Client: Which surface of the target does this binder cover?

Consultant: The target is a DegV family EDD domain protein from Bacillaceae. The 65-residue minibinder covers a helical patch of leucine, isoleucine and methionine, bordered by acidic residues, and reaches neighbouring strands and loops. Every structure here, and every gain, loss or tie, is a computational estimate rather than a measurement.

Client: Here is the target: MTKKIAWVTDSTATFTKDEQQWLTDNHVYVIPLTVIFGEEQFREGIEITTEEFYKKMSESNVSPSTSQPTLGDFIELYTHLKEHYDEAVAIHVSGELSGTYSTSVQAADMVGFPIHSFDSWIGSFPLKMIVKTGIELYKRGIDIPDILIHLTNLRDKCKLMLLPASLEQLRKSGRVSNFGSFIGNLLQIKPILSFKEGKVHMIEKVRSYSKAENTIIDKFHQSFETGILEEVAVLYAGEKSVADKVVQRMKDKYQELKIEIVPLIPVAGVHTGIGTVGLAWIEK

And the starting binder: MDYGKWEQIEFLKFKLPDGRTVYIVIYRPRNSSRSRGSILLAIVVYTKDPETGKLTKEIFFVRIR

Binder Lys5 forms a salt bridge with target Glu39, and Tyr46 rests against target Ile75 and Met110. In the model, does K5Y/Y46L tighten or loosen the complex?

Consultant: It loosens the modelled complex, leaving no reliable pose. Losing either the charge pair or the aromatic ring could be responsible.

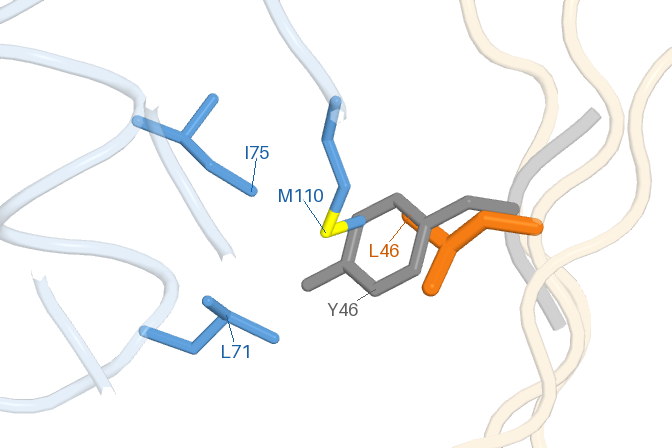
Y46L near target Leu71, Ile75 and Met110, with the old side chain gray, the new one orange and target residues blue. Only one of the repeated predictions is pictured each time, with dashes for its possible hydrogen bonds; a bond that most other predictions lack is treated as absent in the text.

Client: Binder Gln8 hydrogen-bonds to target Gln106. Is binding worse or better with Q8T/Y46L?

Consultant: Far worse, by prediction, and the binder cannot be placed with confidence. Both mutants share Y46L, so leucine may be too short to cover that patch, though neither isolates it.

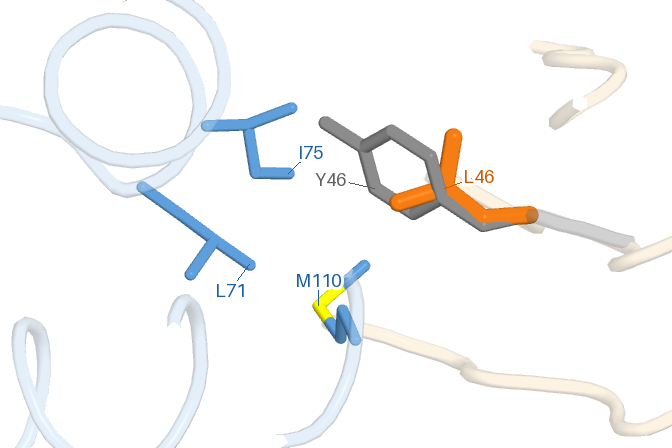
Y46L beside target Leu71, Ile75 and Met110.

Client: In the binder's opening loop, Met1 has no steady contact and Gly4 grazes target Ile36 and Gln41. What would you expect from M1I/G4S?

Consultant: Expect stronger binding, probably; this becomes the working design. Ser4 meets target Arg43, Ile1 brushes Glu76, and binder Tyr3 gains Gly72, Asp73 and Glu76. The loop seems to settle differently, outweighing lost polar links from binder Asp2, Gln8 and Lys13 to Gln41, Gln106 and Asp109, respectively.

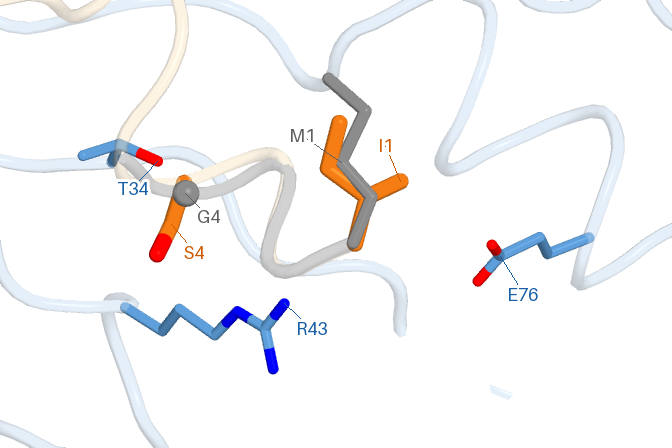
G4S and M1I with target Thr34, Arg43 and Glu76.

Client: Phe11, on the binder's first strand, touches target Leu71 and Gln106, while loop residue Asn31 touches target Glu39. How would F11V/N31G change engagement?

Consultant: It strengthens predicted engagement, and both replacements carry forward. Val11 keeps only Leu71, and Gly31 skims target Gly38 and Glu39. These thinner contacts don't explain the gain.

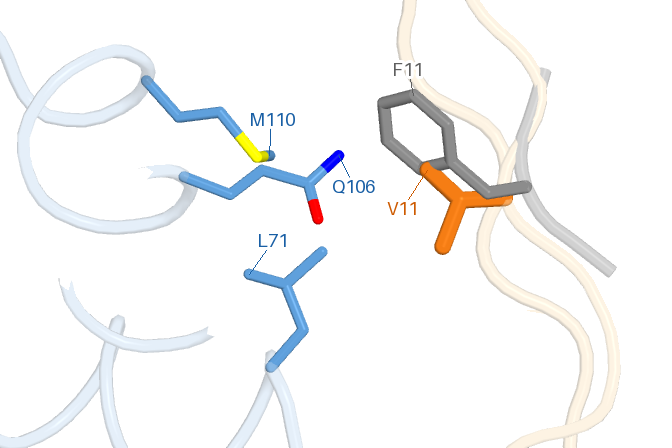
F11V with target Leu71, Gln106 and Met110.

Client: Binder Arg30 reaches from a loop to lie against target Ile36 and Gln41 and hydrogen-bond to Ser67. Leu55, on the fourth strand, touches target Met110. Should I worry about R30M/L55W?

Consultant: Yes, binding is predicted to worsen sharply, with no dependable pose. Methionine cannot donate arginine's hydrogen bond, and tryptophan may crowd Met110; either could matter.

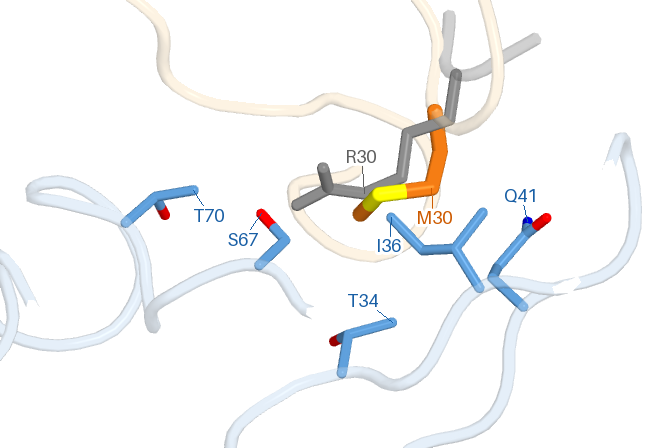
R30M among target Thr34, Ile36, Gln41, Ser67 and Thr70.

Client: Binder Ile1 brushes target Glu76, Arg36 has no stable partner, and Tyr46 covers target Ile75 and Met110. Is I1F/R36L/Y46F better, worse or the same as the working design?

Consultant: Much worse in the model, with the placement uncertain. Phenylalanine keeps the ring at 46, so the hydroxyl may matter, but the two loop replacements could also be responsible.

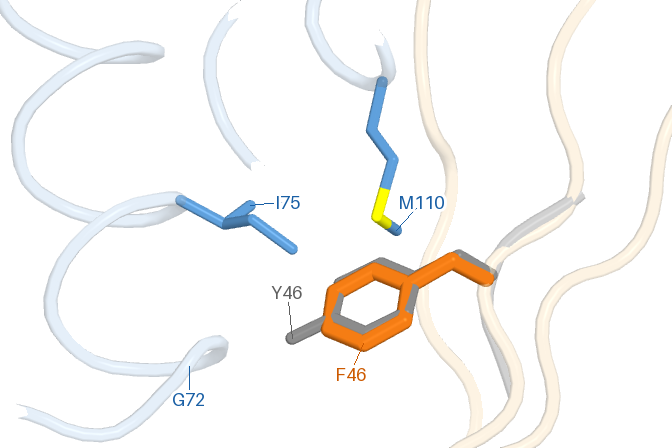
Y46F with target Gly72, Ile75 and Met110.

Client: Tyr23, on the binder's second strand, leans on target Met110, and Arg30 still bonds to target Ser67. Does Y23Q/R30E tighten or loosen the modelled complex?

Consultant: It loosens it greatly, and no convincing pose is predicted. Glutamine gives up aromatic packing, while glutamate brings negative charge toward an already acidic surface. Both are plausible costs.

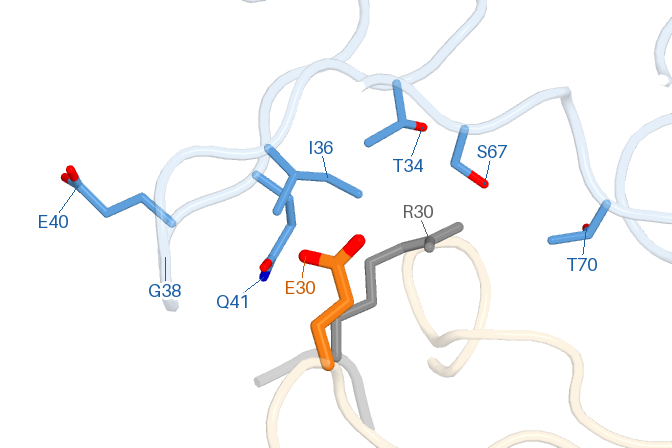
R30E among target Thr34, Ile36, Gly38, Glu40, Gln41, Ser67 and Thr70.

Client: Binder Val11 touches target Leu71, while the binder's Pro29 and Arg36 lack lasting contacts. Is binding worse or better with V11F/P29L/R36K?

Consultant: Better, as computed, making this the working design. Phe11 regains target Gln106, Lys36 forms a salt bridge with target Glu39, and Leu29, on the second strand, finds no steady partner. The new charge pair may help. Phenylalanine has both left and returned in improved mutants, so its own contribution is unclear.

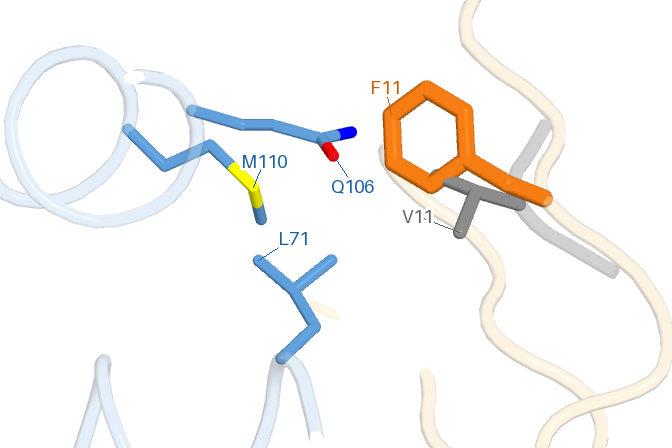
V11F with target Leu71, Gln106 and Met110.

Client: Trp6, on the binder's first strand, grazes target Thr70, and its loop residue Ser38 holds no contact. What would you expect from W6Y/S38G?

Consultant: Expect roughly unchanged binding, so the working design stays. Tyr6 grazes Thr70 too, Gly38 has no steady partner, and binder Arg30 loses its packing against Gln41. So light a touch probably accommodates either ring.

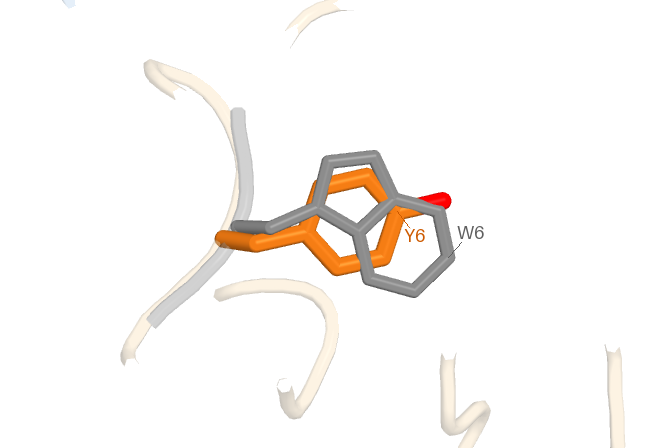
W6Y, with no target residue close enough to draw.

Client: Binder Lys5 now lies against target Gln41, and Phe11 against Leu71 and Gln106. Should I worry about K5H/F11Y?

Consultant: Yes, predicted binding falls steeply. His5 keeps Gln41 and even adds a hydrogen bond to it, while Tyr11 keeps Leu71 but loses Gln106. Valine lacked that contact too, so its loss alone is a poor explanation. Perhaps the hydroxyl suits this hydrophobic patch badly, or lysine's charge is missed.

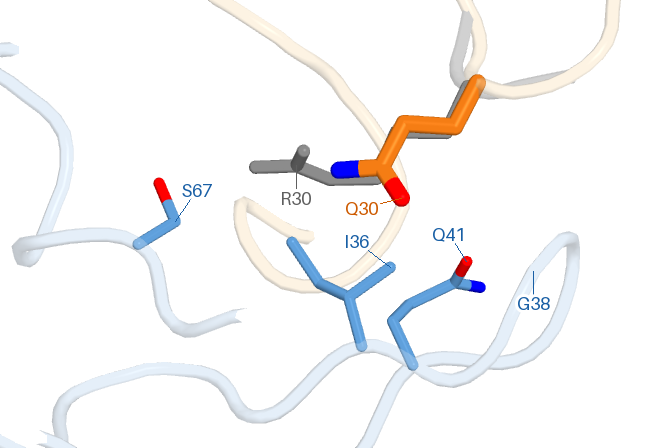
R30Q with target Ile36, Gly38, Gln41 and Ser67.

Client: And the mutant R30Q/Y46G/G53A, which comes just before K5H/F11Y in the series? Binder Arg30 and Tyr46 hold their usual partners, and Gly53 skims target Val111. Is it better, worse or the same as the working design?

Consultant: Far worse by prediction, without a trustworthy pose. Glycine removes the side chain covering Ile75 and Met110, and glutamine lacks arginine's charge and reach. The likely costs cannot be separated, and neither mutant is kept.

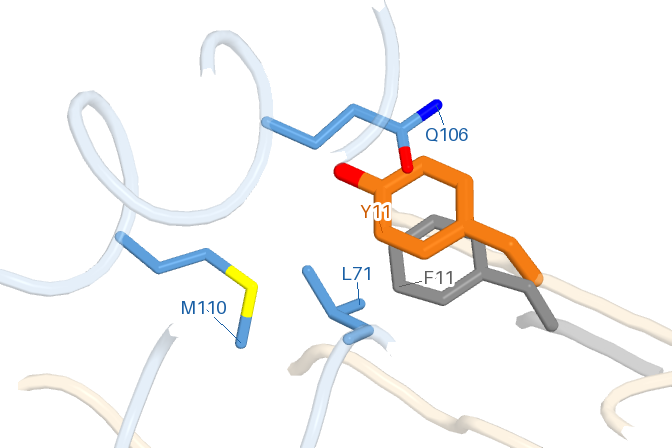
F11Y with target Leu71, Gln106 and Met110.

Client: Binder Trp6 lightly touches target Thr70, and Phe60, on the fourth strand, has no regular partner. Does W6Y/F60Y tighten or loosen the complex?

Consultant: Neither; the modelled complex is about as stable, and the mutant is set aside. Tyr6 keeps the light touch and Tyr60 gains nothing. A hydrogen bond that binder Gln8 had formed to the backbone of target Leu71 disappears, apparently at little net cost.

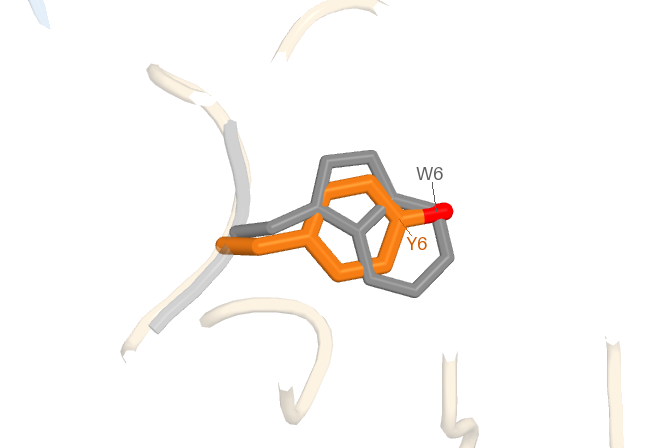
W6Y, with no target residue within drawing distance.

Client: Besides that Gln8 bond, binder Tyr27 rests on target Thr70 and bonds to the backbone of Gly72, while Tyr46 covers Ile75 and Met110. Is binding worse or better with Q8E/Y27F/Y46H?

Consultant: Much worse, the model suggests, with no settled placement. Glutamate and phenylalanine cannot donate the hydrogen bonds their predecessors could, and histidine offers less hydrophobic surface. Any of these might contribute.

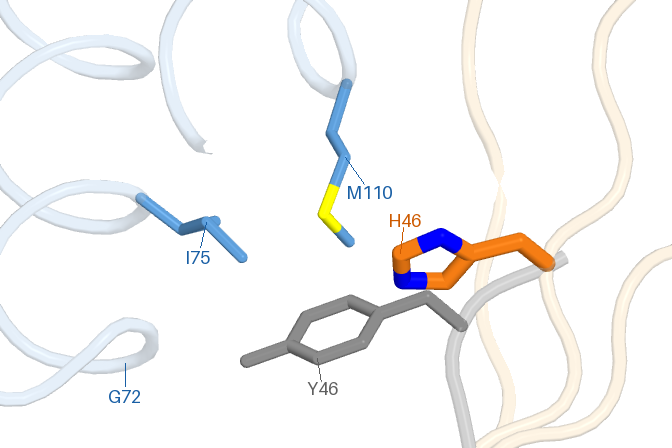
Y46H with target Gly72, Ile75 and Met110.

Client: Neither Lys13, on the binder's first strand, nor its Ser38 now holds a steady contact. How would K13Q/S38G change engagement?

Consultant: It strengthens predicted engagement, and both replacements stay. Neither new residue touches the target consistently, so contacts don't explain it. S38G also appeared in a neutral mutant, but alongside a different replacement, so the credit remains open.

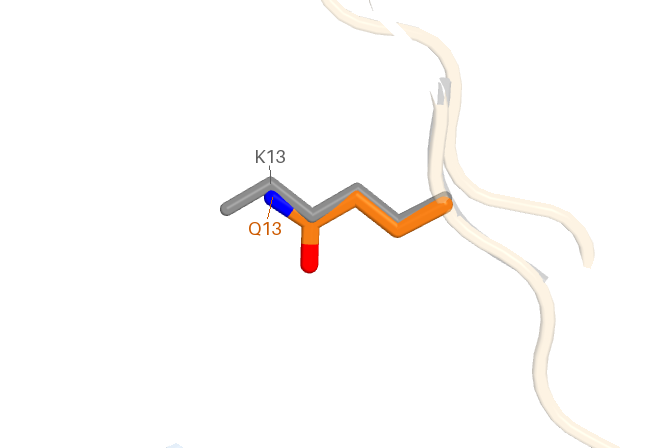
K13Q, with no target residue near enough to show.

Client: Which design comes out best overall?

Consultant: That one, predicted to bind far better than the start. It carries M1I/G4S/K13Q/P29L/N31G/R36K/S38G: IDYSKWEQIEFLQFKLPDGRTVYIVIYRLRGSSRSKGGILLAIVVYTKDPETGKLTKEIFFVRIR

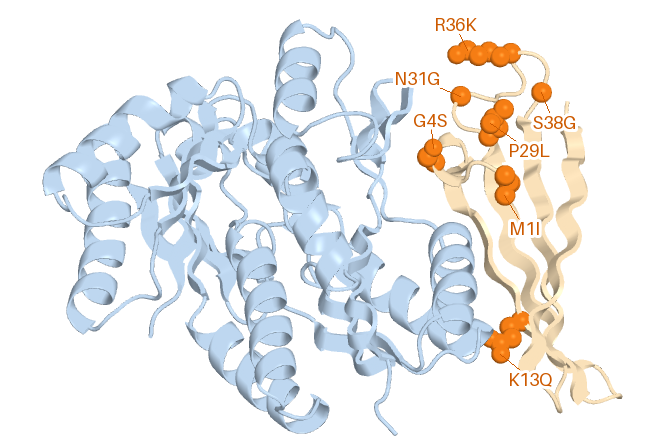
The final complex, with the target pale blue, the binder pale orange and side chains that differ from the start as orange spheres.

Client: So what does this target want from a binder?

Consultant: The predictions favor aromatic and aliphatic cover over target Leu71, Ile75, Met110 and Val111, supplied by binder Phe11, Tyr23, Tyr46 and Leu55. Beside it, binder Tyr3 and Tyr27 lie around target Thr70, while Gln8, Tyr27 and Lys48 hydrogen-bond to the target's backbone.

At the edges they favor positive side chains: binder Lys36 pairs with Glu39, Lys57 with Glu76, and Arg30 spans Ile36, Gln41 and Ser67. Binder Ser4 and Lys5 rest against Arg43 and Gln41, and positions 6 and 60 appear to tolerate tyrosine.

They argue against replacing Tyr46 or Arg30, since every mutant that did so fared worse, and against pairing histidine at 5 with tyrosine at 11. Those replacements always came with others, so each position's importance remains an inference.